# Antibody mutations at the interface with an ANTAR domain-containing protein

The target is an ANTAR domain-containing protein from Nocardioidaceae.

Target sequence: MERDEEQDEHRAQLDRLRFVQAVAEHATQVVALITRARSVDEAVVTVARLLDVDEVTVMSGLAQFNLLALTRPATERRAALLAEPS

Starting antibody Fv, with heavy (HC) and light (LC) chains each numbered sequentially: VH: EVQLVESGGGLVQPGGSLRLSCAASGFTLGSYNMNWVRQAPGKGLEWVANILRGTGNTYYVDSVRGRFTISRDNAKNSLYLQMNSLRAEDTAVYYCARDRPYDFSGSSPAAAYWGQGTLVTVSS VL: DIQMTQSPSTLSASVGDRVTITCRASQSVYDVLAWYQQKPRKAPKLLIYKASSLQSGVPSRFSGSGSGTEFTLTISSLQPDDFATYYCQQLLYGPLTFGGGTKVEIK

Predicted complex (target, then binder):
């Protein structure tokens, strides 16, 4: 139904915010895993295990990741948005 | 209601082959990371292989790479371990295990559900 | 491969004792570590994931702590049901290695 499409879009937006927040909360570890990795696949798998998310989410979320989203004010704004009841 | 039931274990000679099966019920198998873990008699646990949800990427411990193949059949809701070129040191109880769920990604590391195990004995 | 060293290998304790089991990784696994309990002839049971998060249905007397290379499982007041073997497992780098196990026996 068309109503399901709007709920899916809202869910997808929340999932993107949660991914960025997960990276922000583990930022130094995420970068360390990426720079230590011997391949893109190793980086994706180890980051997925660190952040407790699937590999597809990691691959798509890191491919166009804006590192400036890791600033303290941006992190605090996302935390507030994710805490909203509706 | 999550259940995992392994089968296909038995006695086999070195160099032989066996195919282990793990029938899943109470959940959609392809939505979770799935593992094989083994335990030799009187020994500790050893992770053997896994297959990831979504991508279907597979990973193995070095001692079985090239000899064992993990696979799944989503239509039958079943996980498999094809074991070739078996050696005495492969003798163990083999467990099928499912990783825990995660709220928005479907699965995360750590095996929350386990089958009863099936014994594989590799002996002349 | 990451080596996981558990200590002690065997521990004797009485009901009511505080029990601490340790696990050391050969390199950092951050907090990507789990603890399992196993009784004879039974499959392992997950107790703790992400070093310190309690799995659903596990009694609160179990707790996990640590990060990086050193981790502990603590049973605050040992119960008769807790006599078992305990394993840690690192879940960051393949192969996903288990520790050698700690058997908790009645004193």
């Amino acid at each position: 139904m068309e109503r399901d499409e709007e709920q899916d879009e809202h869910r997808a937006q929340l999932d993107r915010l949660r991914f960025v927040q997960a990276v922000a909360e583990h930022a130094t570890q995420v970068v360390a895993l990426i720079t230590r990795a011997r391949s893109v696949d190793e980086a994706v798998v180890t980051v997925a295990r660190l952040l407790d998310v699937d590999e597809v989410t990691v691959m798509s979320g890191l491919a166009q990741f804006n590192l400036l989203a890791l600033t303290r004010p941006a992190t605090e704004r996302r935390a507030a948005l994710l805490a909203e009841p509706s | 209601e999550v259940q995992l039931v392994e089968s296909g274990g038995g006695l086999v000679q070195p160099g032989g082959s066996l195919r282990l099966s793990c029938a899943a019920s109470g959940f959609t198998l392809g939505s979770y990371n799935m593992n094989w873990v083994r335990q030799a008699p009187g020994k500790g646990l050893e992770w053997v292989a896994n297959i990831l949800r979504g991508t279907g990427n597979t990973y193995y411990v070095d001692s079985v790479r090239g000899r064992f193949t993990i696979s799944r059949d989503n239509a039958k809701n079943s996980l498999y371990l094809q074991m070739n070129s078996l050696r005495a040191e492969d003798t163990a109880v083999y467990y099928c295990a499912r990783d825990r769920p995660y709220d928005f990604s479907g699965s995360s590391p750590a095996a929350a559900y386990w089958g009863q195990g099936t014994l594989v004995t590799v002996s002349s | 491969d990451i080596q996981m060293t558990q200590s002690p290998s065997t521990l004797s304790a009485s009901v009511g004792d505080r029990v601490t089991i340790t696990c050391r990784a050969s390199q950092s696994v951050y907090d990507v570590l789990a603890w399992y309990q196993q009784k004879p002839r039974k499959a392992p049971k997950l107790l703790i994931y992400k070093a310190s998060s309690l799995q659903s249905g596990v009694p609160s007397r179990f707790s996990g702590s640590g990060s990086g290379t050193e981790f502990t499982l603590t049973i605050s007041s040992l119960q008769p049901d807790d006599f078992a073997t305990y394993y840690c497992q690192q879940l960051l780098y393949g192969p996903l290695t288990f520790g050698g196990g700690t058997k908790v026996e009645i004193k």

All structures and binding changes here are computed from modelled interfaces, and none is measured.

## The light chain and the target helices

In step 1, LC L92E is predicted to destabilize the complex relative to the starting design, our first reference. The CDR-L3 leucine packs against target L33, T46 and L50, and its backbone hydrogen-bonds to target R49. The variant cannot be placed reliably, but burying a carboxylate in this largely nonpolar patch is probably costly.

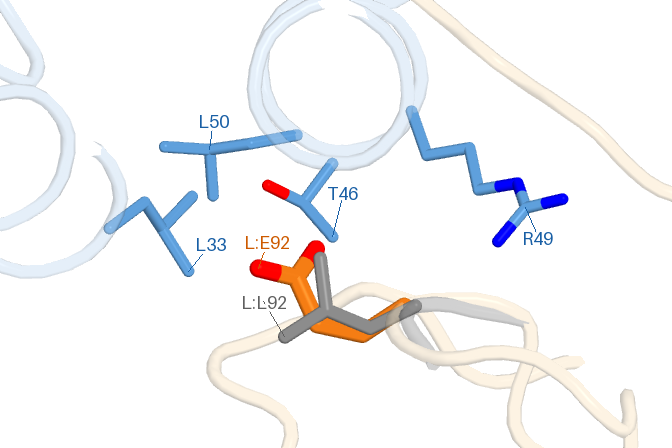
LC L92E overlaid on the reference pose near target L33, T46, R49 and L50, with the old side chain gray, the new one orange and target residues blue. Each close-up shows one of several predicted models, with close polar atoms joined by dashes; the text goes by what most predictions agree on, which may be fewer bonds.

Step 2, LC Y30D, is also predicted to destabilize the complex. This CDR-L1 tyrosine lies against target Q29, L33 and L50. No dependable pose emerges for the aspartate, which is likely too short and polar to cover the leucines.

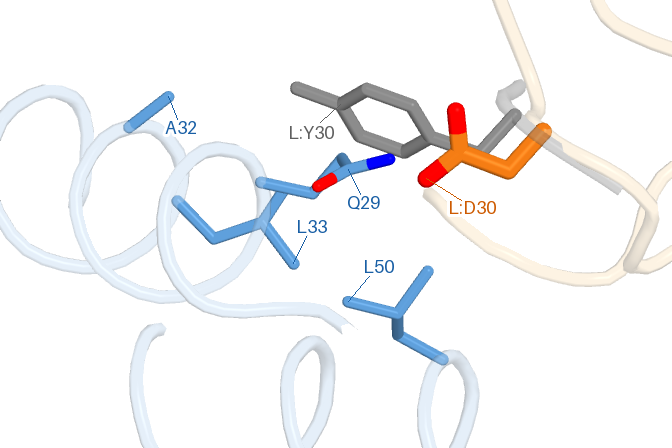
LC Y30D with target Q29, A32, L33 and L50.

Step 3 combines LC Y30R and LC Y93W, and the prediction is a less stable complex. Both original tyrosines touch target L33, and LC Y93 also meets target T46. Added charge or added bulk could be responsible, but the pose is uncertain and the effects cannot be separated.

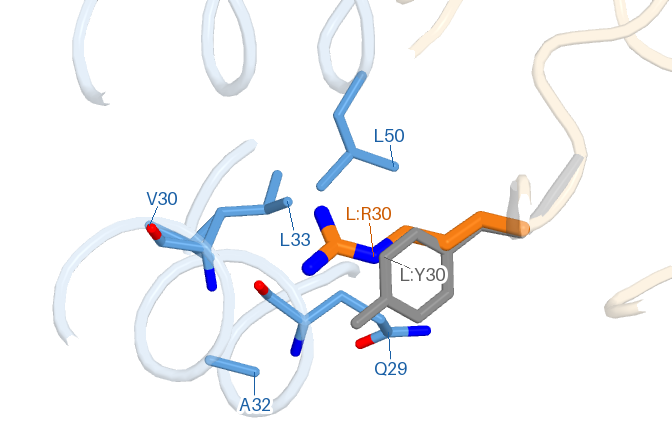
LC Y30R overlaid on the reference pose near target Q29, L33 and L50.

Together, HC L52N and LC L92F are predicted to destabilize the complex in step 4. They replace the CDR-H2 leucine resting on target E55 and the CDR-L3 leucine beside target L33, T46 and L50. Without a trustworthy pose, neither mutation can be singled out.

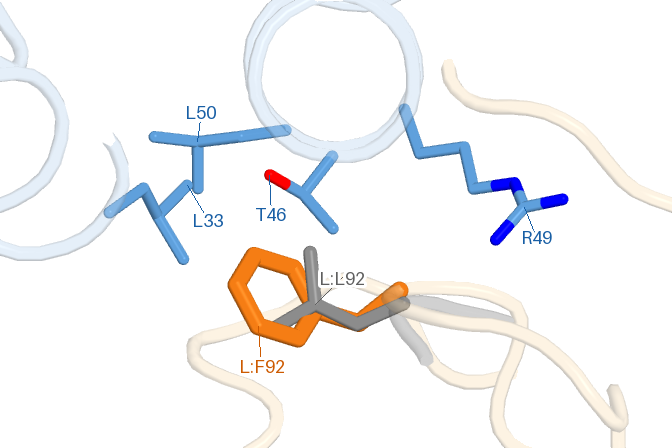
LC L92F overlaid on the reference pose near target L33, T46, R49 and L50.

Step 5 makes LC K50L, in CDR-L2, and lowers the predicted stability. The lysine hydrogen-bonds to the backbone of target L50. A leucine side chain cannot do so, which may explain the result, although the variant's position is unresolved.

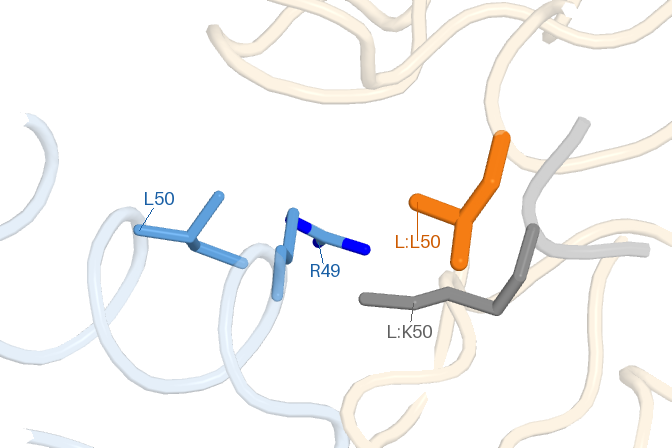
LC K50L with target R49 and L50.

## CDR-L1 and the CDR3 loops

Step 6 pairs HC D103E with LC D31Y and is predicted to stabilize the complex. LC D31 only grazes target L50, whereas the tyrosine packs against target H26 and L50 and hydrogen-bonds to H26 and the L50 backbone. In CDR-H3, HC 103 goes from no lasting contact to brushing target D52. The tyrosine, offering both a ring and a hydroxyl, is the likelier contributor, but it is not tested alone. Both mutations enter the reference.

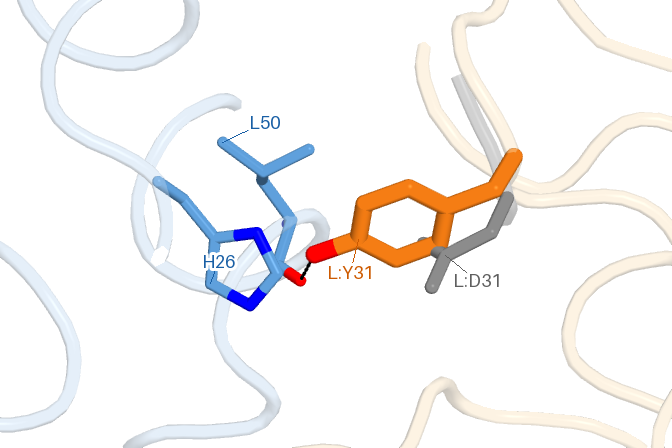
LC D31Y with target H26 and L50.

With LC S28D in step 7, predicted stability is essentially unchanged. Neither serine nor aspartate makes lasting contact with the target, so the charge probably faces solvent. The reference keeps serine.

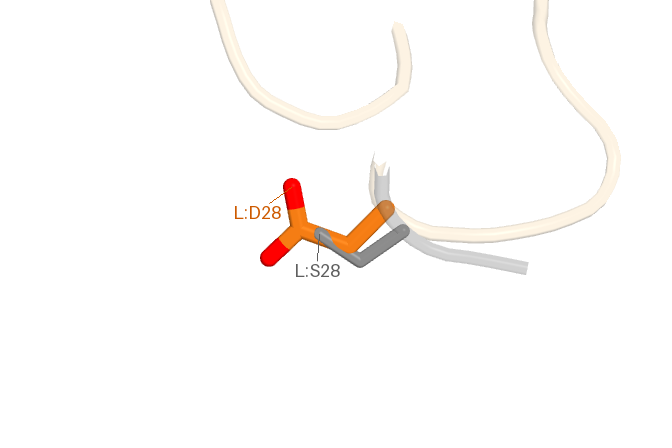
LC S28D, with no target residue close enough to draw.

Step 8, LC L92Y, is predicted to destabilize the complex severely. No reliable pose replaces the leucine's fit against target L33, T46 and L50. Considered alongside the glutamate and phenylalanine variants, this suggests a site suited to a nonpolar side chain of moderate size.

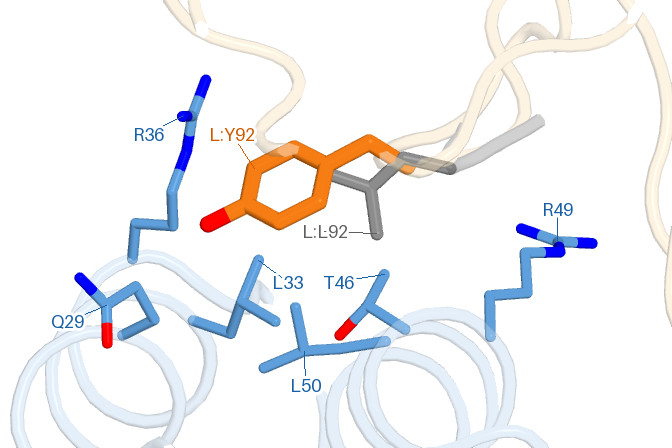
LC L92Y with target L33, T46, R49 and L50.

## CDR-H2 and the target's acidic stretch

In step 9, HC L52R with HC G54D is predicted to stabilize the complex. Arginine keeps the leucine's packing on target E55, adds a salt bridge to it and hydrogen-bonds to the target V53 backbone. Where glycine had no steady contact, HC D54 packs on target D54 and V56 and hydrogen-bonds to the backbone of target E55 and V56.

These gains apparently outweigh the like charges brought together: HC R52 near target R49, and HC D54 near target D54. Both mutations are carried forward.

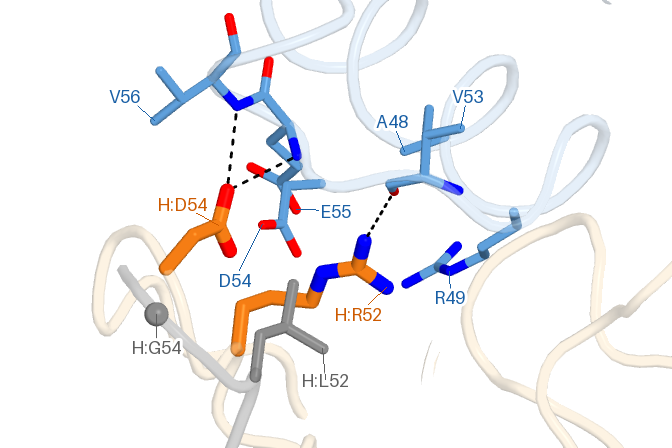
HC L52R and HC G54D with target R49, V53, D54, E55 and V56.

Step 10 tries HC D54S, which is predicted to destabilize the complex. Serine removes the like-charge pairing and hydrogen-bonds to target D54, but gives up the aspartate's packing and backbone bonds. HC R52 gains packing on target V45 yet loses its bond to the target V53 backbone, while HC N57 and Y59 lose theirs to target E55. The aspartate seems to organize a network worth more than the repulsion costs.

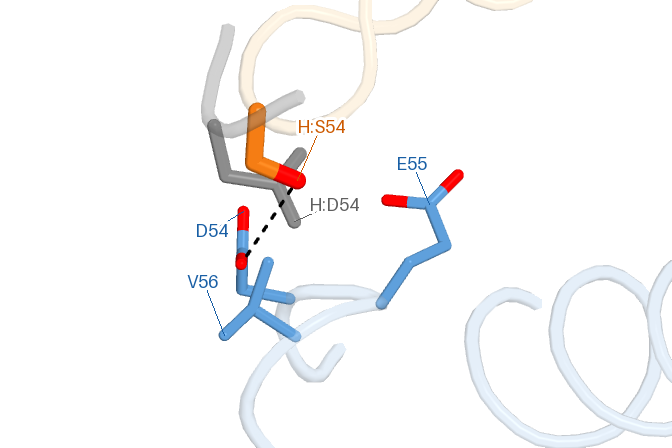
HC D54S with target D54, E55 and V56.

HC N57D, in step 11, leaves the complex about as stable as the reference in the prediction. A hydrogen bond to target E55 becomes a like-charge encounter, while HC F104 gains packing on target D15. That gain may compensate, or the bond may matter little. Asparagine stays.

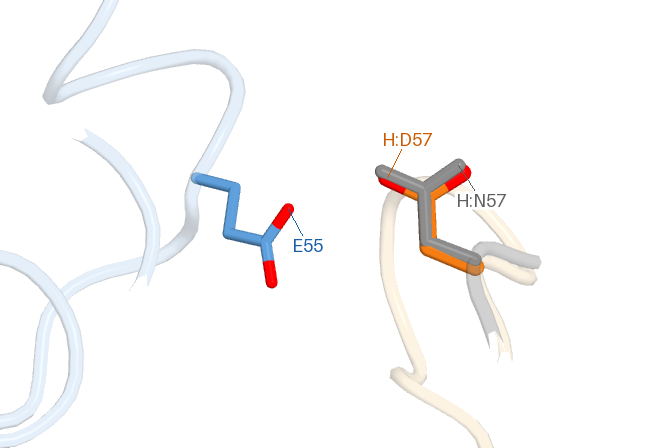
HC N57D with target E55.

For step 12, HC Y59P with LC Y31H, the model predicts a much less stable complex. Proline loses the tyrosine's packing on target V45 and hydrogen bond to target E55. Histidine keeps the contacts with target L50 but loses target H26.

CDR-H2 contacts also rearrange, with HC R52 losing the target V53 backbone and HC R53 its salt bridge to target D54. New salt bridges, from HC R52 to target D41 and HC R100 to target D52, evidently fail to compensate. Either mutation could drive the decline.

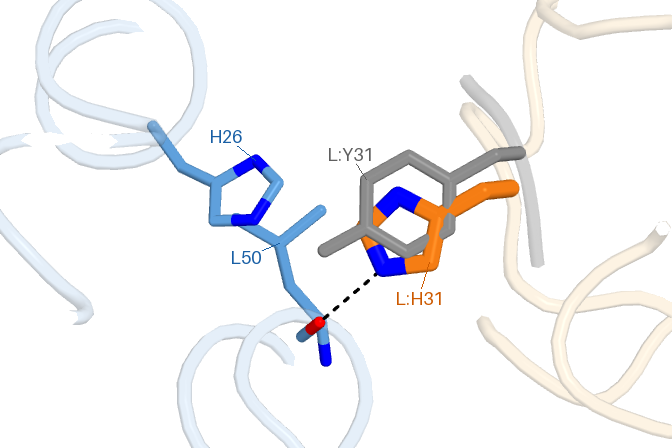
LC Y31H with target H26 and L50.

## The heavy and light loops around target R49 to V56

Step 13 combines HC F104Q with LC L92F and is predicted to destabilize the complex greatly. The CDR-H3 phenylalanine packs on target R18, F19 and V53, a surface glutamine would probably cover poorly. However, the pose is unreliable, and LC L92 loses its leucine too, so the cause remains open.

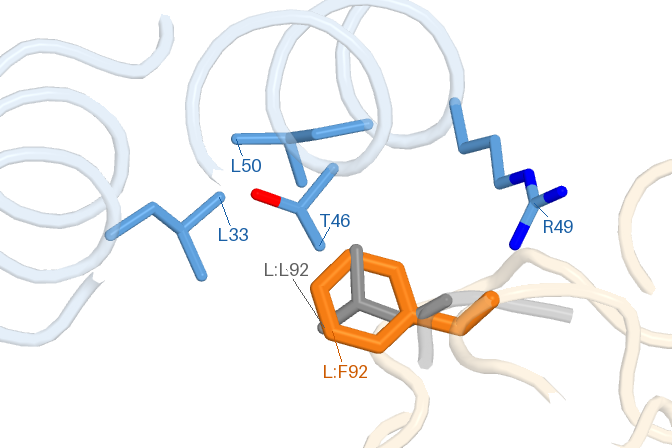
LC L92F with target L33, T46, R49 and L50.

A large predicted destabilization also follows HC S107Y with LC L91I in step 14. The original residues only skim target D52 and R49, respectively, and the variant has no convincing pose. Such slight contacts do not explain the result, though the new shapes may crowd the interface or disturb the loops.

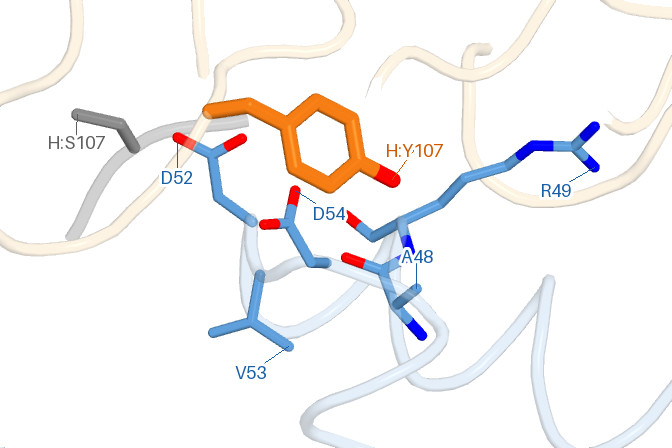
HC S107Y overlaid on the reference pose near target R49, D52, V53 and D54.

In step 15, HC D54E and HC Y59I are predicted to destabilize the complex sharply. Glutamate still touches target V56 and sits near the charge of target D54, but loses the backbone hydrogen bonds. Isoleucine leaves target V45 and E55 and merely brushes target R49. HC R52, R53 and N57 also lose polar contacts. As with serine, the network seems to need aspartate's geometry, although the isoleucine confounds this comparison.

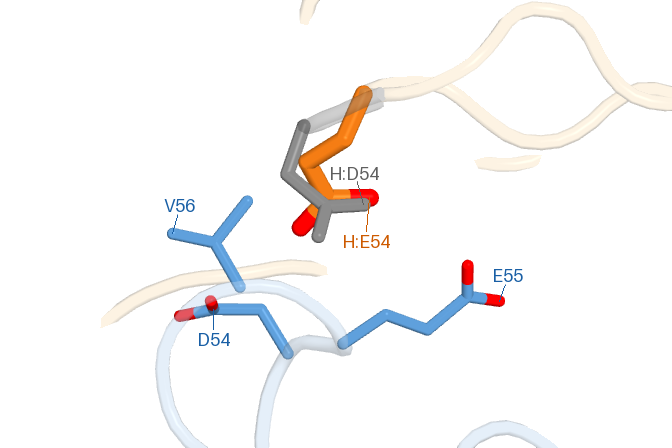
HC D54E with target D54, E55 and V56.

Step 16, LC Y93V, strongly reduces the predicted stability. Tyrosine packs on target L33 and T46, while the shorter valine only glances off target E42, T46 and R49. Across the interface, HC T55 gains a hydrogen bond to target E55, but HC R52, R53 and N57 lose bonds to the target V53 backbone, D54 and E55, respectively. The tyrosine may therefore help orient the whole antibody.

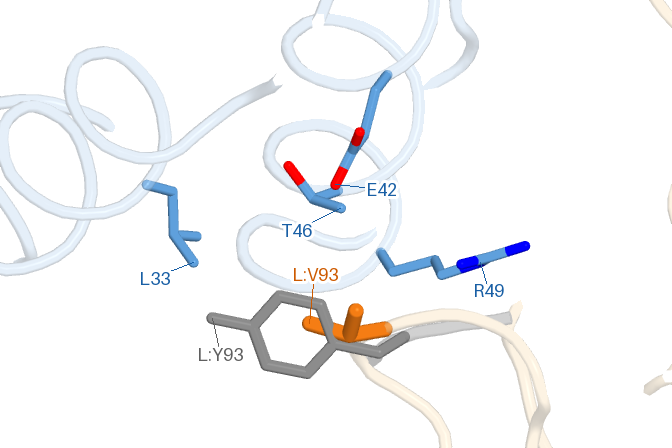
LC Y93V with target L33, E42, T46 and R49.

In step 17, LC Y30F is predicted to stabilize the complex. Phenylalanine preserves the packing on target Q29, L33 and L50, and the HC E103 backbone gains a hydrogen bond to target D52. Together with the aspartate and arginine variants, this suggests that the site favors an uncharged ring and does not need the hydroxyl. The mutation is kept.

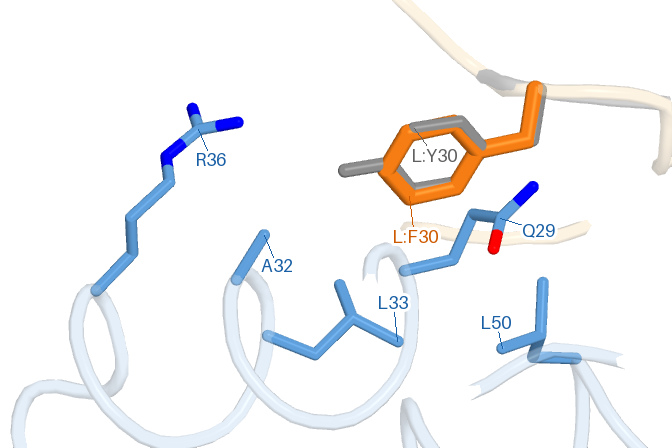
LC Y30F with target Q29, L33 and L50.

## What the target asks of a binder

The best design carries HC L52R, G54D and D103E with LC Y30F and D31Y. It is predicted to form a far more stable complex than the starting design, and confidence in its interface is moderate.

Its sequence: VH: EVQLVESGGGLVQPGGSLRLSCAASGFTLGSYNMNWVRQAPGKGLEWVANIRRDTGNTYYVDSVRGRFTISRDNAKNSLYLQMNSLRAEDTAVYYCARDRPYEFSGSSPAAAYWGQGTLVTVSS VL: DIQMTQSPSTLSASVGDRVTITCRASQSVFYVLAWYQQKPRKAPKLLIYKASSLQSGVPSRFSGSGSGTEFTLTISSLQPDDFATYYCQQLLYGPLTFGGGTKVEIK

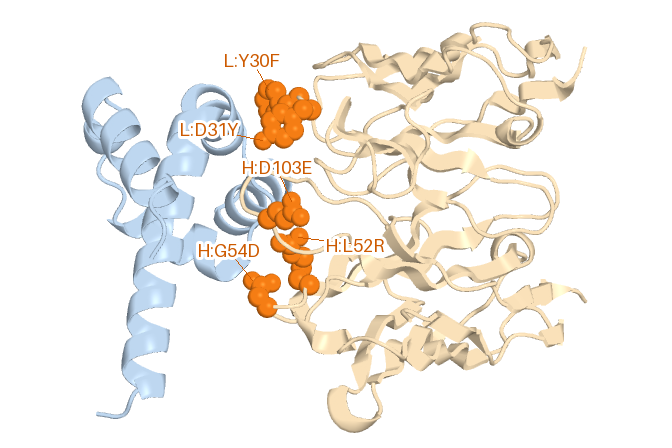
The whole final complex, with the target pale blue, the binder pale orange and side chains that differ from the start as orange spheres.

On the helical patch around target L33, T46 and L50, the predictions favor shape-matched packing: phenylalanine at LC 30, leucine at LC 92 and tyrosine at LC 93. Tyrosine at LC 31 extends this patch to target H26 and adds hydrogen bonds.

Along target D52 to V56, they favor precisely placed polar groups. Arginines at HC 52 and 53 pair with target E55 and D54, aspartate at HC 54 binds the backbone, and tyrosine at HC 59 spans target V45 and E55. Phenylalanine at HC 104 covers target F19 and V53, though its contribution is never isolated.

The predictions argue against charge at LC 30 or 92, a large ring at LC 92, a short side chain at LC 93 and leucine at LC 50. They also discourage removing a like-charge pair when, as at HC 54, the same residue supplies backbone hydrogen bonds.